# Substitutions in a nanobody against a bacterial UPF0033 protein

## The starting design

The starting design is a 125-residue nanobody (VHH) modelled with its CDR2 and CDR3 loops against a bacterial UPF0033 domain-containing protein. Every structure and effect described here is computed, and none is measured.

Target: MKMSKQEIKKLDLRGEICPYPMLKTNEELDSNKDLNILEVMTDHSPALSTIPPQALKRGFEVEINEINNSEWKITLTKEIEGEKK

Starting binder: QVQLQESGGGLVQAGGSLRLSCAASGRTDDIKSMGWFRQAPGKEREFVAAILLKFGVTKYVDSVKGRFTISRDNSKNTVYLEMNSLKPEDTAVYYCGADNTNLIRPRGPYGVDYWGQGTQVTVSS

The two are predicted to dock like this:
């Protein structure tokens, strides 16, 4: 029996500058009810300050990993209460 | 192995301020995030604030937002909690916690790898 459906999406926003990394990320979080994990790629360092507050407000955990000196992956994972791990 | 040492607690009148410090020592390159938690007598330990050390992303519990500020000095492997406009309900033992992930959760971290011994904060009316 399946516990729950995992939905993972990748959003490549490299080349985007303010305000579009945040706006496009928010649009994806708001439009996809089945989304469990959204991986956002960015090369715009201000996105590291603008995306996390909006994702936390929406109930997503935020993890940031440096890909290289100028590129980052922001992983947004939906916090699912009541799910078995 | 990582050791965390809190300092800066004490007795203060309501409306007053305190600054807590948490110095990390040992294998500190394993630490990616640090935070503050507190425990009042007879209550469970609760999240107060956290910061990602490299990226500076912060999260606060709603009851302290606008009054408390978490910050870091990576050259000293130290985080601070500036506590302003203190209230009697802020009275608790404050613990420093550290974790090896660049992860911030909406309700605070639940996978703390290292704990300090705690420092008492008492706010009198």
């Amino acid at each position: 029996m399946k516990m729950s459906k995992q939905e993972i999406k990748k959003l490549d926003l490299r080349g985007e500058i303010c305000p579009y990394p945040m706006l496009k990320t928010n649009e994806e979080l708001d439009s996809n009810k089945d989304l469990n994990i959204l991986e956002v790629m960015t090369d715009h360092s201000p996105a590291l300050s603008t995306i996390p507050p909006q994702a936390l407000k929406r109930g997503f955990e935020v993890e940031i990993n440096e890909i290289n000196n100028s590129e980052w992956k922001i992983t947004l994972t939906k916090e699912i209460e009541g799910e078995k791990k | 192995q990582v050791q965390l040492q809190e300092s800066g607690g004490g007795l203060v009148q309501a409306g007053g301020s305190l600054r807590l410090s948490c110095a990390a020592s040992g294998r500190t390159d394993d630490i990616k995030s640090m935070g503050w938690f507190r425990q009042a007598p007879g209550k469970e330990r609760e999240f107060v604030a956290a910061i990602l050390l490299k990226f500076g992303v912060t999260k606060y519990v709603d009851s302290v937002k606008g009054r408390f500020t978490i910050s870091r000095d990576n050259s000293k492997n130290t985080v601070y909690l500036e506590m302003n406009s203190l209230k009697p309900e802020d009275t608790a033992v404050y613990y420093c916690g550290a974790d090896n992930t660049n992860l911030i959760r909406p309700r605070g971290p639940y996978g703390v790898d290292y704990w300090g011994q705690g420092t008492q904060v008492t706010v009198s009316s």

Numbering is sequential along each chain, not an antibody scheme.

In CDR3, Asn102 and Ile104 form backbone hydrogen bonds with Ile64 and Val62 of a target strand. Binder Pro106 rests where a target helix turns into that strand, and CDR2 covers target Leu48 and Pro52. The site is acidic, with target Glu61, Glu63 and Glu66 along the strand and Glu79 and Glu81 in a nearby loop.

Each variant is made from, and compared with, the best design so far, called the template. All substitutions are in the binder.

## F55Y/G111S

Phe55 lies against target Leu48 and Ile64, while Gly111 has no lasting contact. With tyrosine and serine in their places, the variant ranks better and becomes the template.

Tyr55 keeps the same aromatic packing, Ser111 stays free, and binder Tyr110 gains a hydrogen bond to target Glu79. That bond may contribute, but neither substitution can be credited alone.

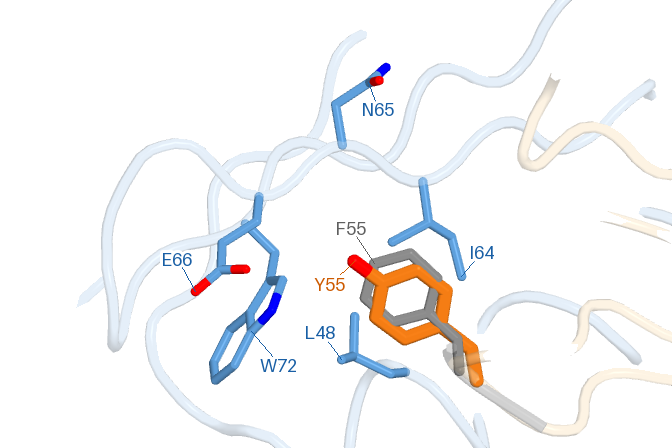
F55Y, with the old side chain gray, the new one orange, and target residues including Leu48, Ile64 and Glu66 blue. These views use one predicted model apiece and draw its polar contacts as dashes; a bond that most other predictions lack is treated as absent in the text.

## Y55R/L103P/R105K/Y110L

Tyr55 covers target Leu48 and Ile64, Leu103 meets target Glu63, Arg105 pairs with target Glu61, and Tyr110 bonds to target Glu79. Replacing all four brings a large predicted loss.

The binder cannot be placed reliably. Plausibly, arginine suits the hydrophobic patch poorly, and proline distorts the stretch that pairs with the target strand.

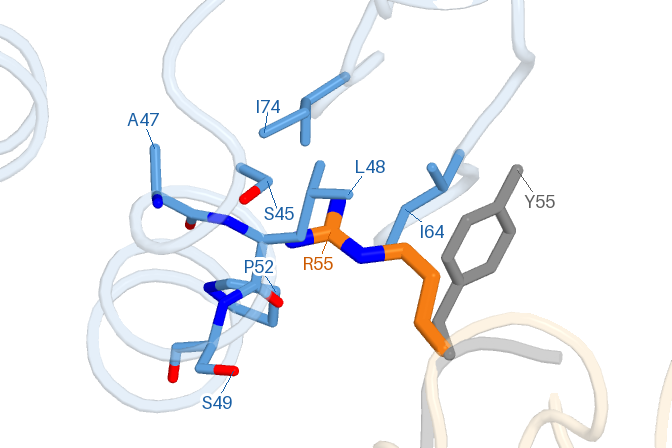
Y55R, overlaid on the template's pose, near target Leu48, Pro52 and Ile64.

## I31V/L103R/R105N/Y110I

Ile31 in CDR1 has no steady partner, whereas Leu103, Arg105 and Tyr110 contact target Glu63, Glu61 and Glu79, respectively. The predicted effect is positive, and all four substitutions are carried forward.

Arg103 forms salt bridges with target Glu61 and Glu63, and Asn105 hydrogen-bonds to Glu61. Ile110 only grazes the target and Val31 stays free, while binder Asn102 adds packing against target Ile64. Positive charge may be better placed at 103, within reach of both glutamates.

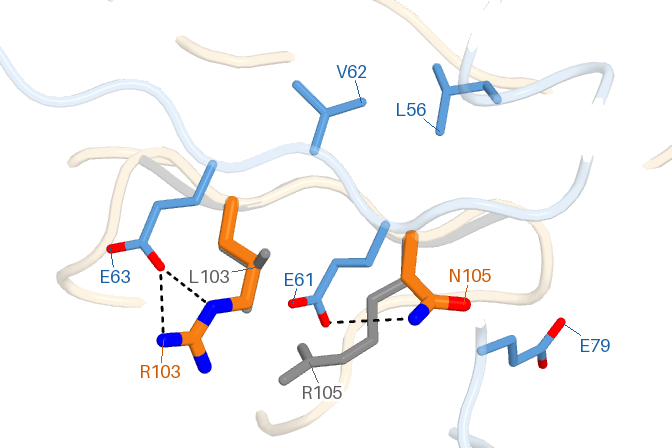
L103R/R105N beside target Glu61, Val62 and Glu63.

## T58Y/N102L/P106T/I110R

Thr58 and Ile110 only brush the target. Asn102 pairs with target Ile64, and Pro106 nestles against target Leu56, Gly59, Phe60 and Glu61. This variant ranks far worse.

Leu102 preserves the backbone bond, Tyr58 and Arg110 remain peripheral, and binder Tyr55 gains a hydrogen bond to target Glu66. Thr106, however, has no stable contact, making the lost proline packing the likeliest cause.

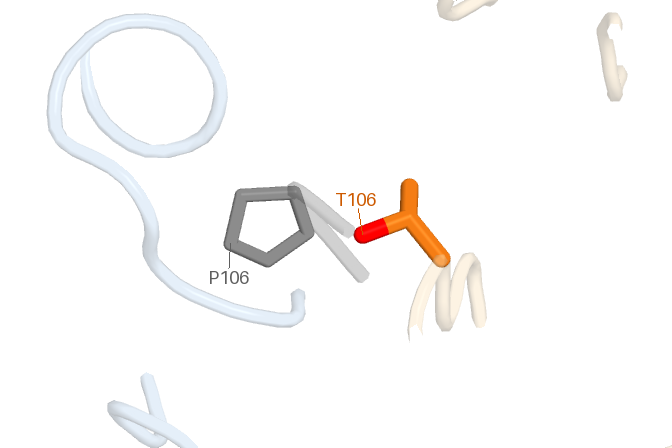
P106T, with the template overlaid on the variant's pose.

## P109G

Pro109, a CDR3 residue without a steady target contact, becomes glycine. The result is a large predicted gain, and the variant becomes the template.

Gly109 has no steady contact either, so contacts do not explain the gain. Glycine allows backbone angles that proline forbids, which might let the neighbouring residues settle with less strain.

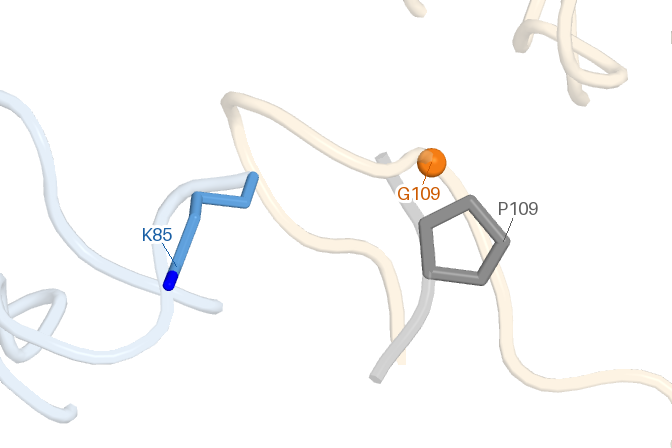
P109G, shown with target Lys85.

## N102G/I104L/N105D/P106Q

Asn102 and Ile104 hold the target strand by its backbone, Asn105 bonds to target Glu61, and Pro106 covers the turn around target Gly59. Changing them together is predicted to destabilize the complex greatly.

No dependable pose emerges. Likely liabilities include aspartate facing a glutamate, a more flexible backbone at 102, and removal of the proline ring.

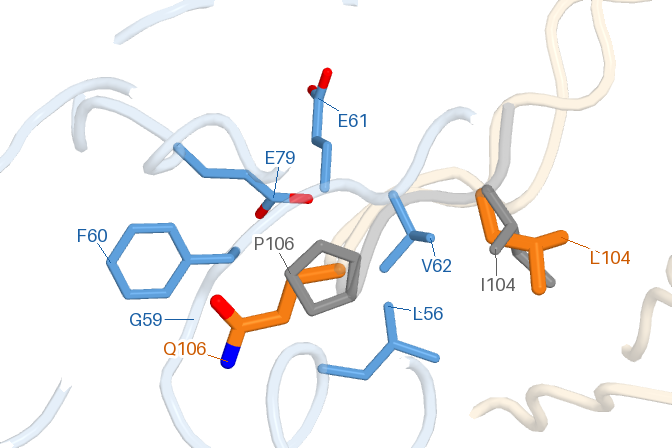
I104L/P106Q with target Leu56, Gly59, Phe60, Glu61 and Val62.

## R107Y/G108R/S111P/D113A

Arg107 forms a salt bridge with target Glu79, while Gly108, Ser111 and Asp113 lack steady partners. The variant ranks better and takes over as the template.

Tyr107 lies against target Gly59, Glu79 and Glu81, and Arg108 inherits the salt bridge. Binder Lys59 now meets target Leu56, while Pro111 and Ala113 remain free. Shifting the charge by one position seems to add ring packing without sacrificing the ion pair, although the other substitutions may also matter.

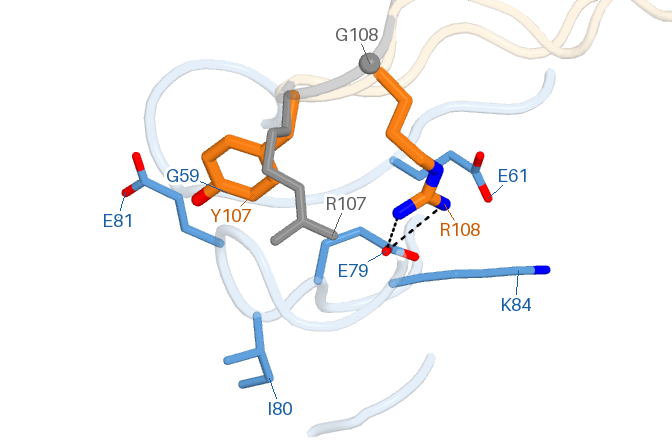
R107Y/G108R near target Gly59, Glu79 and Glu81.

## L52E/V57R/Y107M/R108S

In CDR2, Leu52 grazes target Ile64 and Val57 rests on target Pro52. In CDR3, Tyr107 and Arg108 engage target Glu79. The predicted effect of replacing them is strongly negative.

The pose is too uncertain to assign contacts. Putting charges beside a nonpolar surface while removing the ring and salt bridge probably harms both loops' fit.

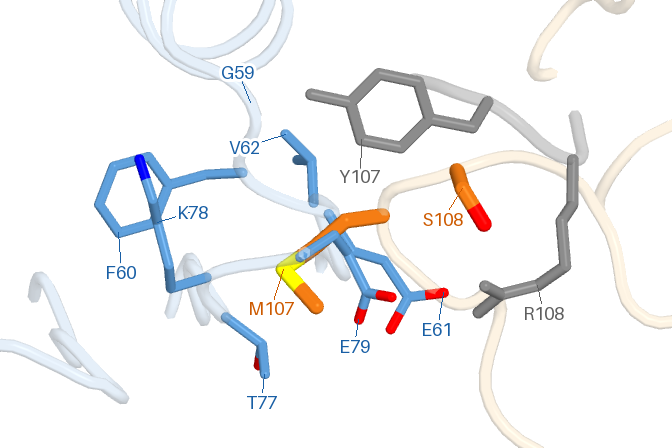
Y107M/R108S, overlaid on the template's pose, near target Gly59, Glu61 and Glu79.

## K54Y/T101R/P106F/Y107G

Lys54 pairs with target Glu66, Thr101 skims target Glu63, and Pro106 and Tyr107 pack around target Gly59. A large predicted loss follows their substitution.

Arg101 gains a salt bridge to target Glu63, but binder Arg103 loses its own. Tyr54 has no lasting contact, Phe106 keeps only part of the proline's footprint, and Gly107 hardly reaches the target. The new ion pair thus appears to replace an old one without offsetting the other losses.

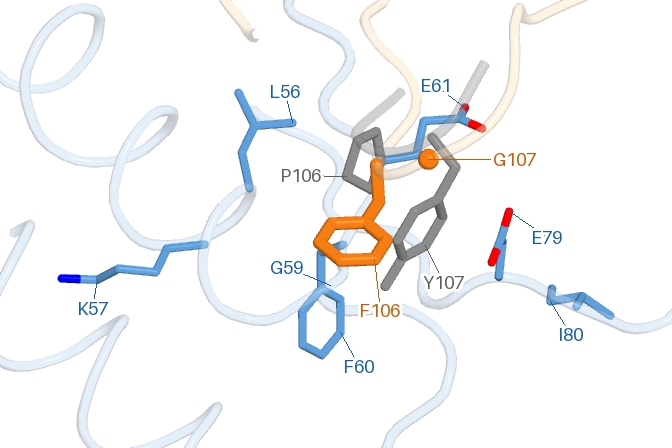
P106F/Y107G near target Leu56, Gly59 and Glu79.

## R103H

Arg103 lies across target Glu61 and Glu63, forming a salt bridge with the latter. With histidine here, the design ranks worse.

His103 still packs against both glutamates and hydrogen-bonds to target Glu61, and binder Arg108 picks up contact with target Lys84. The salt bridge at 103 is gone, however. This single substitution suggests that a shorter, mostly neutral side chain cannot match arginine's reach and charge.

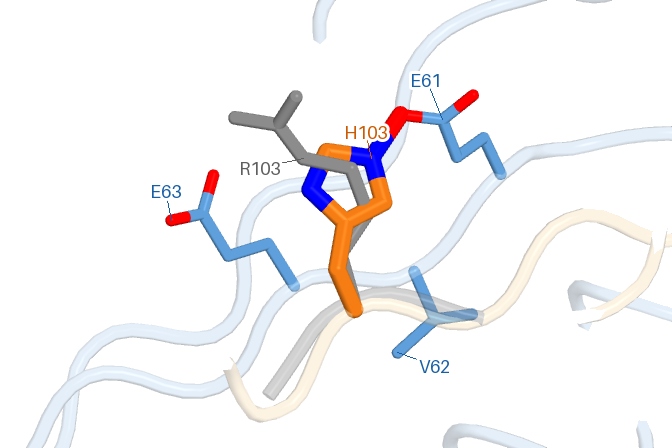
R103H beside target Glu61, Val62 and Glu63.

## Y55F/Y107R/R108G/I110Y

Four positions return to their starting residues. Tyr55 covers target Leu48 and Ile64, Tyr107 and Arg108 share target Glu79, and Ile110 is free. The combination ranks far worse.

Phe55 packs as before, and Gly108 and Tyr110 have no steady partners. Arg107 bridges to target Glu79 but sits near the like charge of target Lys84. Binder Arg103 also loses its salt bridge, and binder Asn105 its packing, so the disturbance may spread along CDR3.

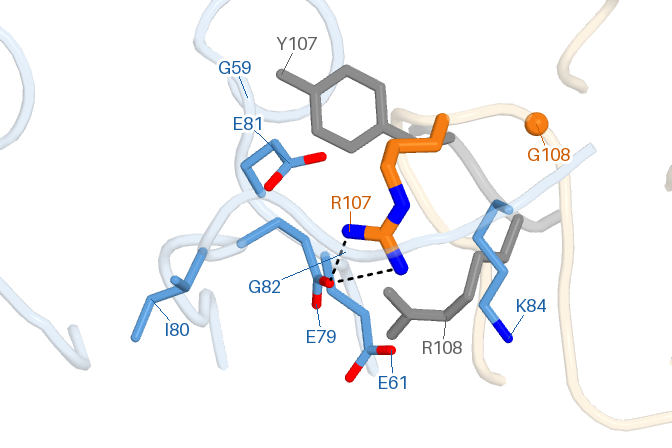
Y107R/R108G near target Glu79, Glu81 and Lys84.

## Y55K/N102D/I104V/Y107R

Tyr55 and Tyr107 supply ring packing, Asn102 and Ile104 pair with the target strand, and Ile104 also leans on target Leu56. These substitutions are predicted to destabilize the complex severely.

With no reliable placement, the reasons are tentative. Both rings disappear, valine offers less nonpolar surface, and aspartate brings negative charge toward an acidic strand.

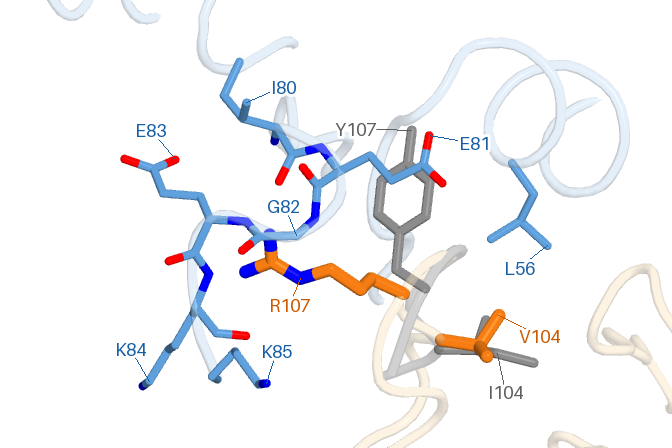
I104V/Y107R, overlaid on the template's pose, with target Leu56, Glu81 and Lys84.

## K54R/T101Y/R103Q/P106V

Lys54 and Arg103 form salt bridges with target Glu66 and Glu63. Thr101 is marginal, and Pro106 sits on the target's turn. Here the predicted loss is large.

Arg54 keeps its bridge and Tyr101 stays marginal. Gln103 offers a hydrogen bond to target Glu61 but no ion pair, and Val106 trades target Glu61 for Glu79. Binder Asn105 loses its hydrogen bond and binder Arg108 its salt bridge, suggesting a weakened polar network.

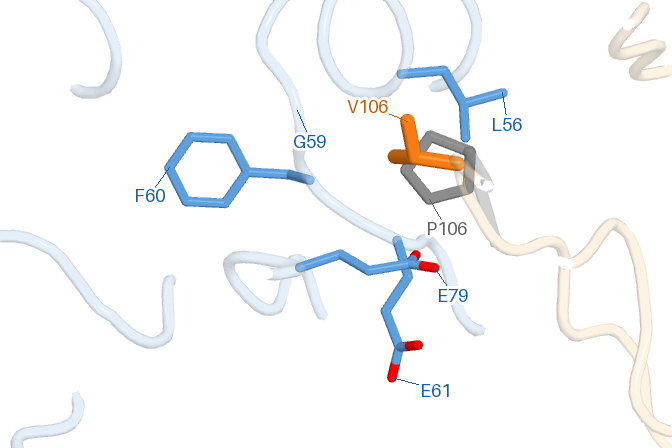
P106V among target Leu56, Gly59, Phe60, Glu61 and Glu79.

## T101V/N102G/R103E/Y107F

Thr101 skims target Glu63, Arg103 pairs with it, Asn102 holds target Ile64, and Tyr107 lies against the target's acidic loop. The variant ranks far below the template.

Its position on the target is unresolved. Charge reversal at 103, between two target glutamates, is the most obvious suspect, though glycine at 102 could also loosen the strand pairing.

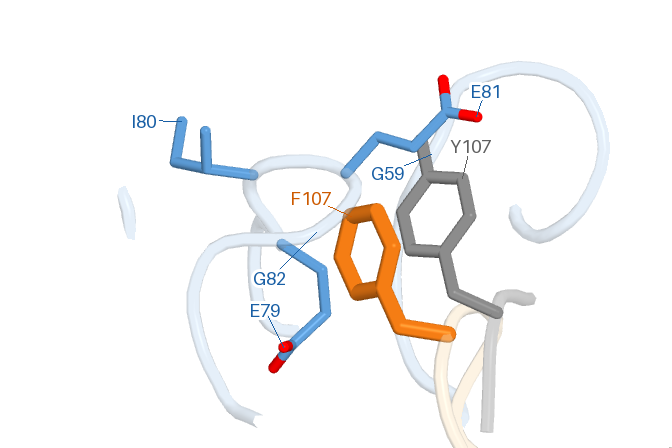
Y107F, overlaid on the template's pose, near target Gly59, Glu79 and Glu81.

## K54M/R103H/Y107W/R108E

Lys54, Arg103 and Arg108 pair with target Glu66, Glu63 and Glu79, while Tyr107 spans target Gly59, Glu79 and Glu81. The predicted effect is negative and large.

Met54 and Glu108 lack steady contacts, His103 hydrogen-bonds to target Glu61, and Trp107 retains only target Gly59. Stripping away the salt bridges probably accounts for much of the loss.

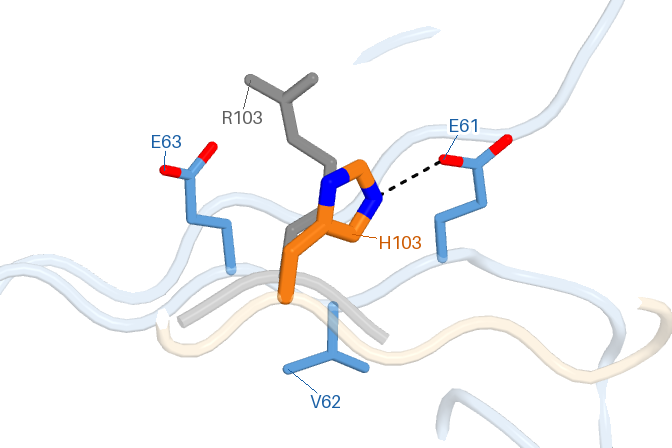
R103H with target Glu61, Val62 and Glu63.

## N102Y/R103M/P106Q/Y107L

Asn102 and Arg103 engage target Ile64 and Glu63, and Pro106 and Tyr107 meet at target Gly59. Substituting them gives a large predicted loss.

Tyr102 keeps the backbone bond, Gln106 hydrogen-bonds to target Leu56, and Gln106 and Leu107 both bond to target Glu79. Binder Tyr55 adds a bond to target Glu66. Yet Met103 packs without a charge, binder Arg108 loses its bridge, and packing on the turn disappears. Extra hydrogen bonds apparently do not compensate.

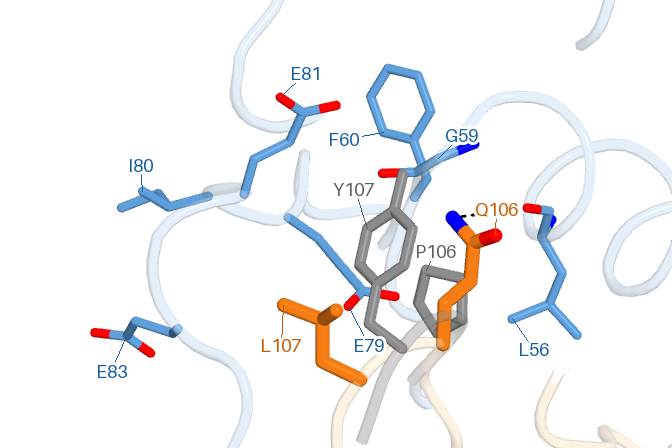
P106Q/Y107L near target Leu56, Gly59 and Glu79.

## The final design and what the target favors

The best design is the template established by R107Y/G108R/S111P/D113A. It ranks far better than the start and has a confidently predicted interface. Relative to the start, it carries I31V/F55Y/L103R/R105N/R107Y/G108R/P109G/Y110I/G111P/D113A.

Final binder: QVQLQESGGGLVQAGGSLRLSCAASGRTDDVKSMGWFRQAPGKEREFVAAILLKYGVTKYVDSVKGRFTISRDNSKNTVYLEMNSLKPEDTAVYYCGADNTNRINPYRGIPVAYWGQGTQVTVSS

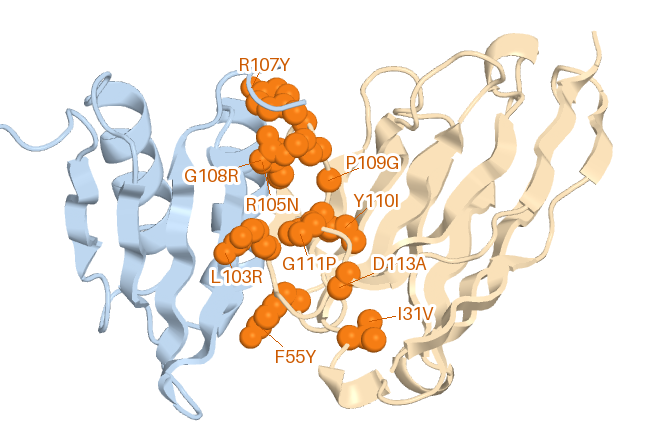
The final complex, with the target pale blue, the binder pale orange, and side chains that differ from the start as orange spheres.

The predictions favor a CDR3 that pairs with the target strand through the backbones of Asn102 and Ile104, with a neutral hydrogen-bonding side chain at 105, proline at 106 and tyrosine at 107. They favor positive side chains at binder positions 54, 103 and 108, facing target Glu66, Glu63 and Glu79. In CDR2, an aromatic ring at 55 and a small nonpolar residue at 57 suit the hydrophobic patch, while Lys59 rests on target Leu56.

Only the preferences for glycine over proline at 109 and arginine over histidine at 103 come from single substitutions, and the rest are inferred from combinations. On that evidence, the predictions argue against acidic residues facing the glutamates, charges on the hydrophobic patch, and replacing binder Pro106.